The starting design was a 117-residue nanobody set against a largely helical face of an HPt domain-containing protein from Flavobacteriales.

Target sequence: MEKLYTRKNLEVIANGDDSFVKLMLETFYSSCRKAMEEVKEALVSEDFETIGKIAHKIKPSVDTVAPALSESVRKVEAIPDNNDVELVQLFVESLSATLDQLQTDLG

Starting nanobody: QVQLAESGGGLVQPGGSLRLSCSASGGDLDLDSMGWYRQAPGKQRELVASILLDLGGKTNYADSVKGRFTISRDNVEKRVYLEMNNLKPEDTAVYYCNAIIYLKQYWGQGTQVTVSS

Modelled complex:
């Protein structure tokens, strides 16, 4: 199965502390799961400003742990300018798949 | 800017108990996790316990403290506790509160725990 996330950037920061890498991955999971639910809620209410702000907040975390989503999170960050709901839905689906895989790997 | 304040450290005999407290204030208080690290003289800072502040409050513990230490959270305030039971001399260290939001860490000033006869 292809990995949708990476430990490599965290391992550089951790300097050999695997318990730190695990904590940071668990924290990424928690924060991004919460952010994803907030995006879903904001999408129902058509609050594109909030969606963009959420994407902005998680962008560095996505770059660090799930860089395959780096372009997608930036498109969502720009959503107030274009209202492309499909970009938001695609991002949510991709992030959900990444988080599901991460949760399985963390146990 | 998030600020963390620890309390509850002190001197205790082997087999004794202490309860550490940490409160968060300032900045964005939508924290992802809080926890405790410790650092004994001449050693690296190590994770002692952590708790996720949403998603059911999942906890993690260092193997050396499992069964003796318990991390918990206040449901109303951004506050966590570390209940330390059956303390041993090797638990002597400065204990630091830690908080994380979007992979950014914040640290308290530390509170000394000394386990000695």

Residues are numbered sequentially along each chain, with no antibody scheme. All structures here were modeled, so every effect on binding is a prediction and not a measurement.

The binder's CDR3 lay across a mostly hydrophobic patch of the target. Ile100 rested on Leu23 and Thr27; Tyr102 on Ser31, Lys57 and Ile58; Leu103 on Met24, Phe28, Ser61 and Thr64; and Gln105 on Phe20. In CDR2, Leu52 leaned on the target's Thr27 and Ser30, Asp54 hydrogen-bonded to Ser30, and Lys58 formed a salt bridge with Glu26. In CDR1, Asp28 and Asp30 paired with the target's Lys57 and Lys34, respectively, while Asp32 touched Ser31. Framework residues Tyr37 and Leu47 covered the target's Leu23. This design was the first reference, the best so far, on which each trial was built and against which it was judged.

After L52R, the binder showed a predicted loss in affinity. Leu52 had lain against the target's Thr27 and Ser30, and with arginine the model found no reliable placement for the binder. A long, charged side chain may have been hard to accommodate so close to the helix.

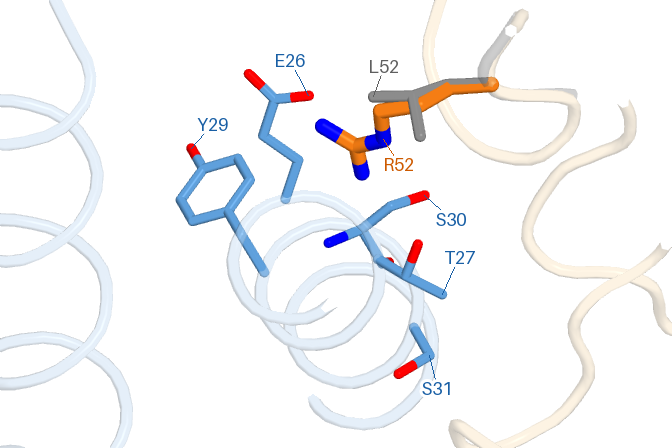
L52R, laid onto the earlier design's pose near target Thr27 and Ser30, with the old side chain gray, the new one orange and target residues blue. Each close-up shows one of several predicted models, with close polar atoms joined by dashes; the discussion ignores those that don't recur across predictions.

For D32Y, the predicted outcome was a loss of affinity. The binder's small Asp32 had sat against the target's Ser31, whereas the tyrosine variant had no dependable pose. The ring may have needed more room than this spot offered.

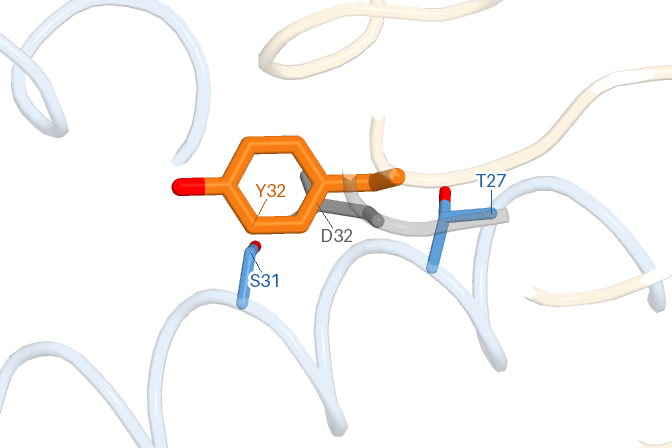
D32Y beside target Thr27 and Ser31.

The Y102L variant was predicted to bind more tightly than the reference. Leucine gave up tyrosine's contacts with the target's Ser31 and Ile58, kept the one with Lys57, and made a backbone hydrogen bond to Ser61. Elsewhere, the binder's Ser50 met Leu23 and its Ile100 reached Met24. The smaller side chain may have let the binder settle better against the hydrophobic patch. Y102L was carried forward.

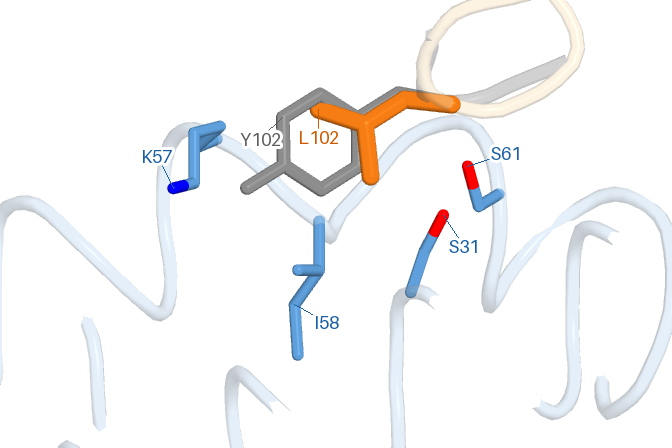
Y102L among target Ser31, Lys57, Ile58 and Ser61.

With S50D+D54W, predicted binding worsened sharply. The binder's Ser50 had touched the target's Leu23, and Asp54 had hydrogen-bonded to Ser30; the variant could not be placed with confidence. A charge beside a hydrophobic residue and a bulky ring in place of a hydrogen-bond acceptor were both plausible costs, but the trial could not separate them.

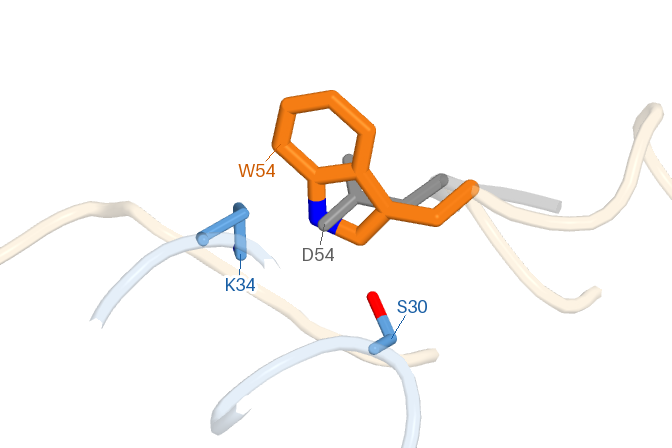
D54W near target Ser30 and Lys34.

After L52W+L103A, the binder showed a large predicted loss in affinity. In the reference, Leu52 now rested on the target's Glu26, while Leu103 sat among Met24, Phe28, Ser61 and Thr64. No trustworthy complex emerged. Tryptophan may have crowded the first site, or alanine may have left the second underfilled.

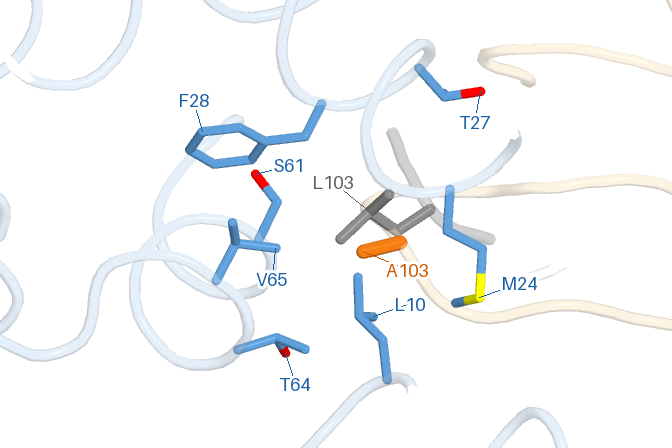
L103A facing target Met24, Phe28, Ser61 and Thr64.

For L102F, the prediction was a steep loss of affinity. The binder's Leu102 had provided the contact with the target's Lys57 and the backbone bond to Ser61, and with phenylalanine the pose became uncertain. Leucine's advantage over tyrosine was therefore probably a matter of shape as well as hydrophobicity.

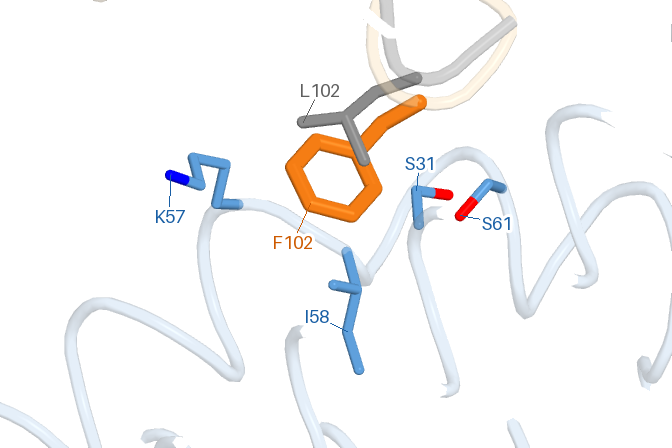
L102F near target Ser31, Lys57, Ile58 and Ser61.

The complex with the G56S variant was predicted to be tighter than the reference. Neither glycine nor serine at this CDR2 position touched the target consistently. Around it, however, the binder's Asp54 nestled against Ser30 and framework Asn60 gained a hydrogen bond to Glu26, while Leu55 lost its contacts with Tyr29 and Ser30. Serine allows fewer backbone conformations than glycine, so the benefit may have come from reshaping the loop. G56S was kept.

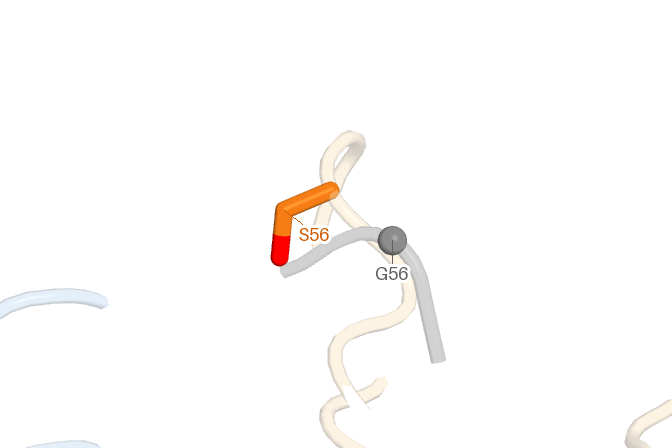
G56S, with no target residue close enough to be drawn.

With S33A+L55P, predicted binding improved. The binder's residue 33 only grazed the target's Leu23 and Thr27, as serine or as alanine, and residue 55 made no lasting contact in either form. The contacts thus did not explain the gain. Alanine might have suited its partly hydrophobic surroundings, and proline might have stiffened CDR2, but neither could be credited alone. Both joined the reference.

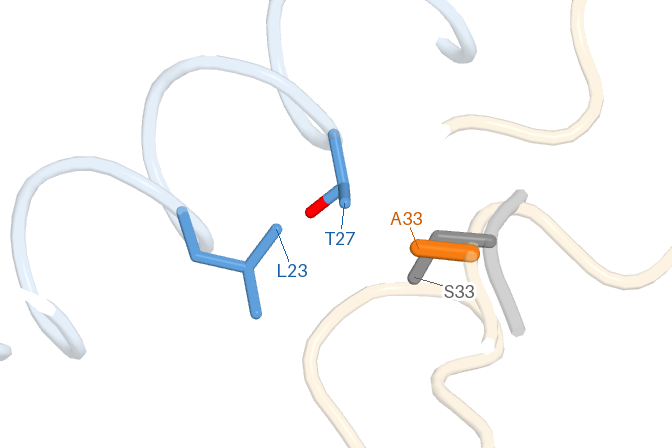
S33A near target Leu23 and Thr27.

After S50L+L102P, predicted affinity fell far below that of the reference. The binder's Ser50 and Leu102 had lain against the target's Leu23 and Lys57, respectively, and the variant had no well-defined position on the target. Leucine may have been too large at 50, or proline, which constrains the backbone and lacks an amide hydrogen, may have distorted CDR3.

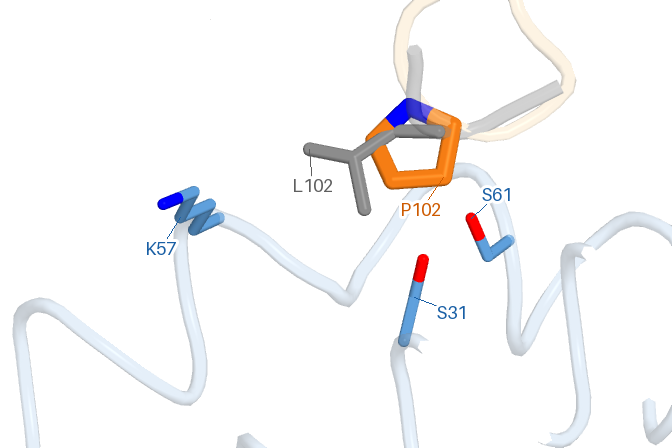
L102P near target Ser31, Lys57 and Ser61.

For D30W+I100H, the computed outcome was a large loss of affinity. Tryptophan removed the charge behind the binder's salt bridge to the target's Lys34, and histidine put a polar ring where Ile100 had covered Leu23, Met24 and Thr27. Either change could have accounted for the model's failure to settle on a pose.

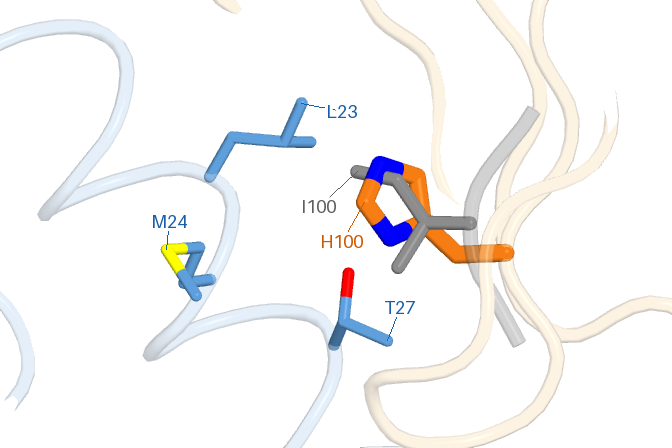
I100H facing target Leu23, Met24 and Thr27.

The D54S variant was predicted to bind much less tightly than the reference. The binder's Asp54 had both pressed against the target's Ser30 and hydrogen-bonded to it, whereas serine merely brushed it. A hydroxyl can form hydrogen bonds too, but this shorter, neutral side chain apparently could not stand in for the carboxylate.

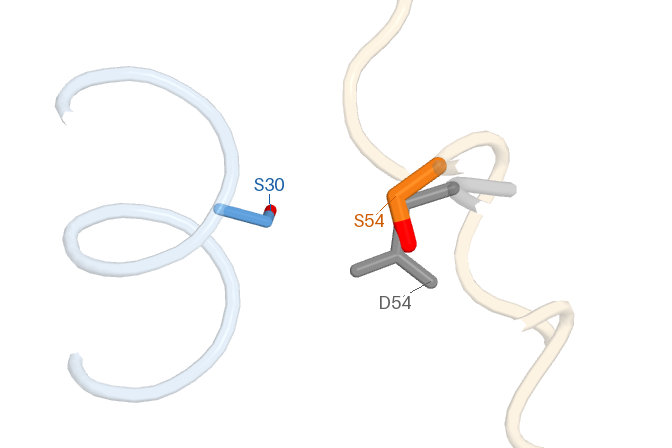
D54S beside target Ser30.

With L102Y, a return to the starting residue, predicted binding worsened. Tyrosine kept leucine's contact with the target's Lys57, added Ile58 and made a backbone hydrogen bond to Ser61. These extra contacts did not explain the loss, but the result agreed with the earlier preference for leucine over an aromatic ring.

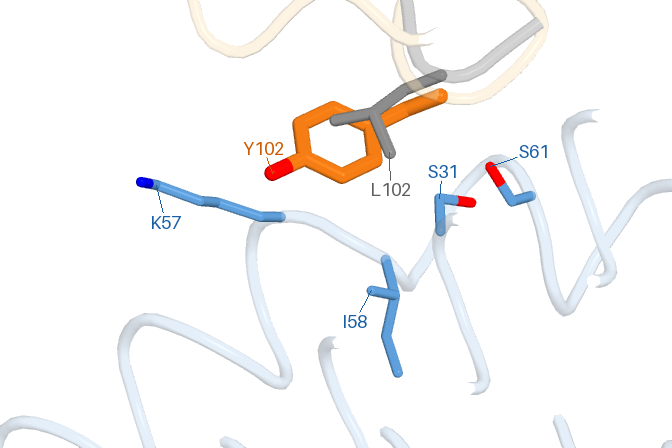
L102Y among target Ser31, Lys57, Ile58 and Ser61.

After K58H+L103W, the binder showed a severe predicted loss in affinity. Lys58 had formed a salt bridge with the target's Glu26, despite the like charge of Lys22 nearby, and histidine hardly reached Glu26. Trp103 kept leucine's partners, spread onto Leu10, Thr27, Pro60 and Val65, and hydrogen-bonded to Thr64. Meanwhile, the binder's Asp30 lost Lys34, Leu52 lost Glu26 and Ile100 lost Thr27. The large ring may have displaced the binder, although the missing Lys58 salt bridge could equally have been responsible.

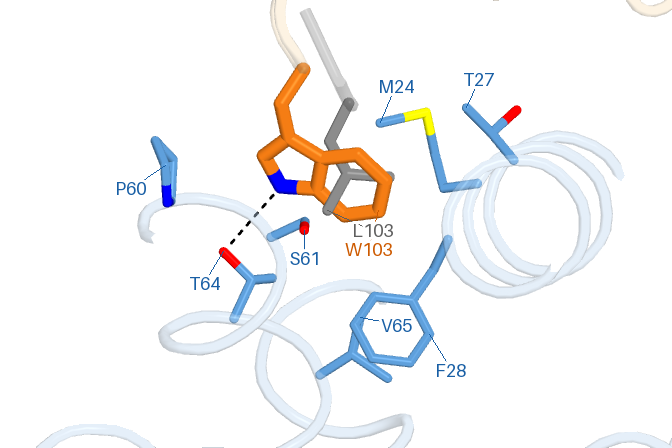
L103W among target Met24, Thr27, Phe28, Pro60, Ser61, Thr64 and Val65.

For A33Q, the predicted outcome was a large drop in affinity. The binder's Ala33 had been in only faint contact with the target's Leu23 and Thr27, yet glutamine left the model unsure where the binder belonged. That faint contact probably marked a narrow gap, with room for alanine or serine but not for a long polar side chain.

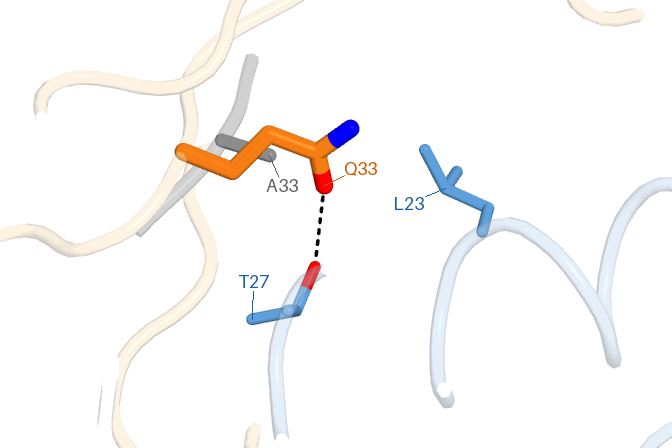
A33Q near target Leu23 and Thr27.

The complex with the D54L variant was predicted to be far weaker than the reference. Leucine, similar to aspartate in outline, still lay against the target's Ser30 but could not hydrogen-bond to it. Together with D54S, this suggested that the site needed aspartate's polar interaction and that touching Ser30 was not enough.

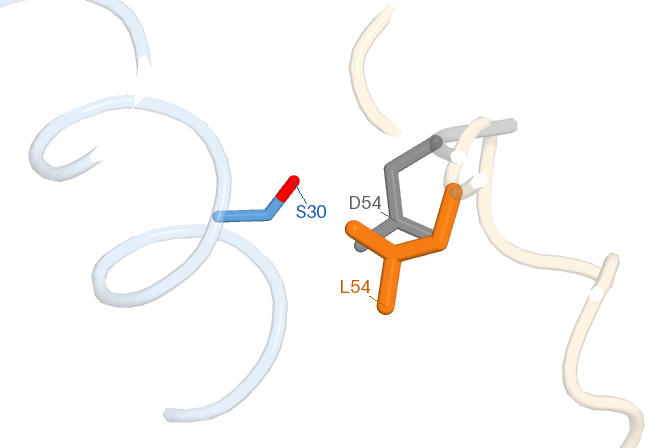
D54L beside target Ser30.

With L52N+L103M, predicted binding worsened greatly. The binder's Leu52 had rested on the target's Glu26, while asparagine only skimmed Glu26 and Leu23. Met103 kept Met24, Phe28 and Ser61 but exchanged Thr64 for Leu10. The binder's Asp54 also lost its hydrogen bond to Ser30. That bond was missing in D54S and D54L too, so a disturbed CDR2 was a plausible cause, though the two substitutions could not be judged separately.

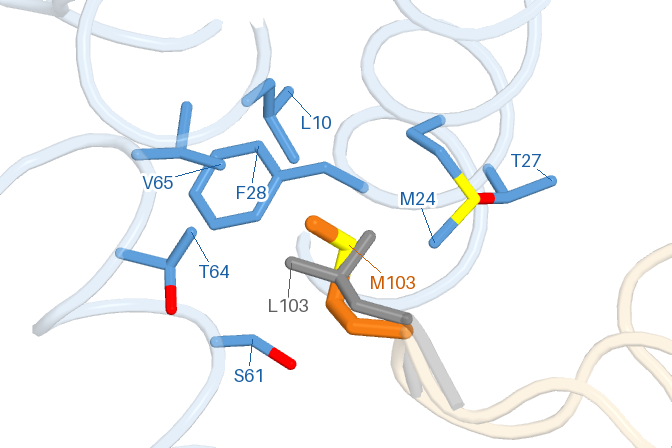
L103M among target Leu10, Met24, Phe28, Ser61 and Thr64.

After L102T+L103H, the binder showed a large predicted loss in affinity. The two leucines had spanned the target from Lys57 to the pocket lined by Met24, Phe28, Ser61 and Thr64, and their replacements gave no credible pose. Making both more polar probably weakened the hydrophobic grip of CDR3, with each one's share unknown.

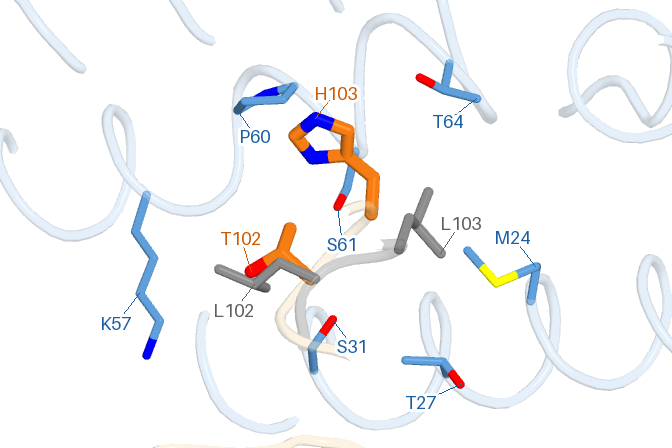
L102T+L103H near target Met24, Lys57, Ser61 and Thr64.

For L103N, the prediction was a heavy loss of affinity. Asparagine kept the contact with the target's Met24 and hydrogen-bonded to Ser61, but no longer lay against Phe28 or Thr64. The binder's Asp32 also gained a hydrogen bond to Ser31. With position 103 changed alone, the result suggested that new polar bonds could not make up for leucine's nonpolar fit in this pocket.

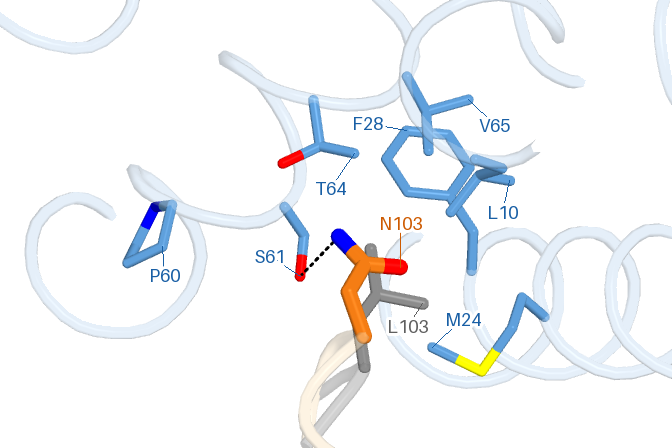
L103N among target Met24, Phe28, Ser61 and Thr64.

The best design overall carried S33A+L55P+G56S+Y102L. It was predicted to bind far better than the starting nanobody, and its interface was modeled with confidence.

Final nanobody: QVQLAESGGGLVQPGGSLRLSCSASGGDLDLDAMGWYRQAPGKQRELVASILLDPSGKTNYADSVKGRFTISRDNVEKRVYLEMNNLKPEDTAVYYCNAIILLKQYWGQGTQVTVSS

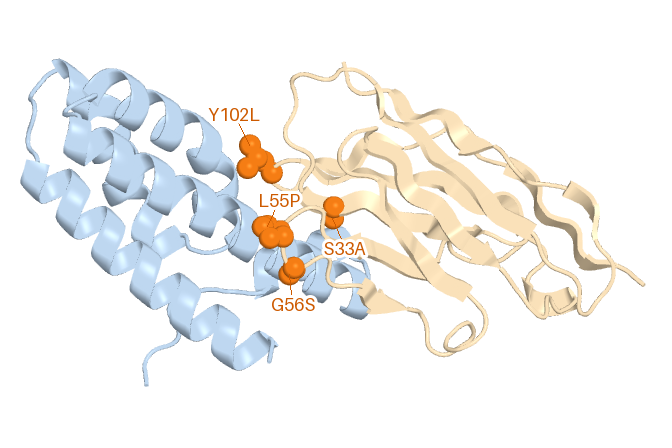
The whole final complex, with the target pale blue, the binder pale orange and the side chains that differ from the start as orange spheres.

The predictions favored a binder with a compact, aliphatic CDR3: Leu103 among the target's Met24, Phe28, Ser61 and Thr64, Leu102 against Lys57, and Ile100 over Leu23, Met24 and Thr27. In CDR2, they favored Asp54 hydrogen-bonded to Ser30 and Leu52 beside Glu26. The best design also paired the binder's Lys58 and Asn60 with Glu26 and its Asp30 with Lys34, and set Ser50 on Leu23 and Gln105 on Phe20 and Met24. The evidence was thinner for those positions and for Ile100, which were changed only in pairs or not at all. Small residues were preferred at binder positions 32 and 33, and Ser56 and the Ala33 and Pro55 pair helped with little or no direct contact. The predictions argued against aromatic rings at 32 and 102, arginine at 52, glutamine at 33, a polar residue such as asparagine at 103, and any change that gave up the hydrogen bond from Asp54 to the target's Ser30.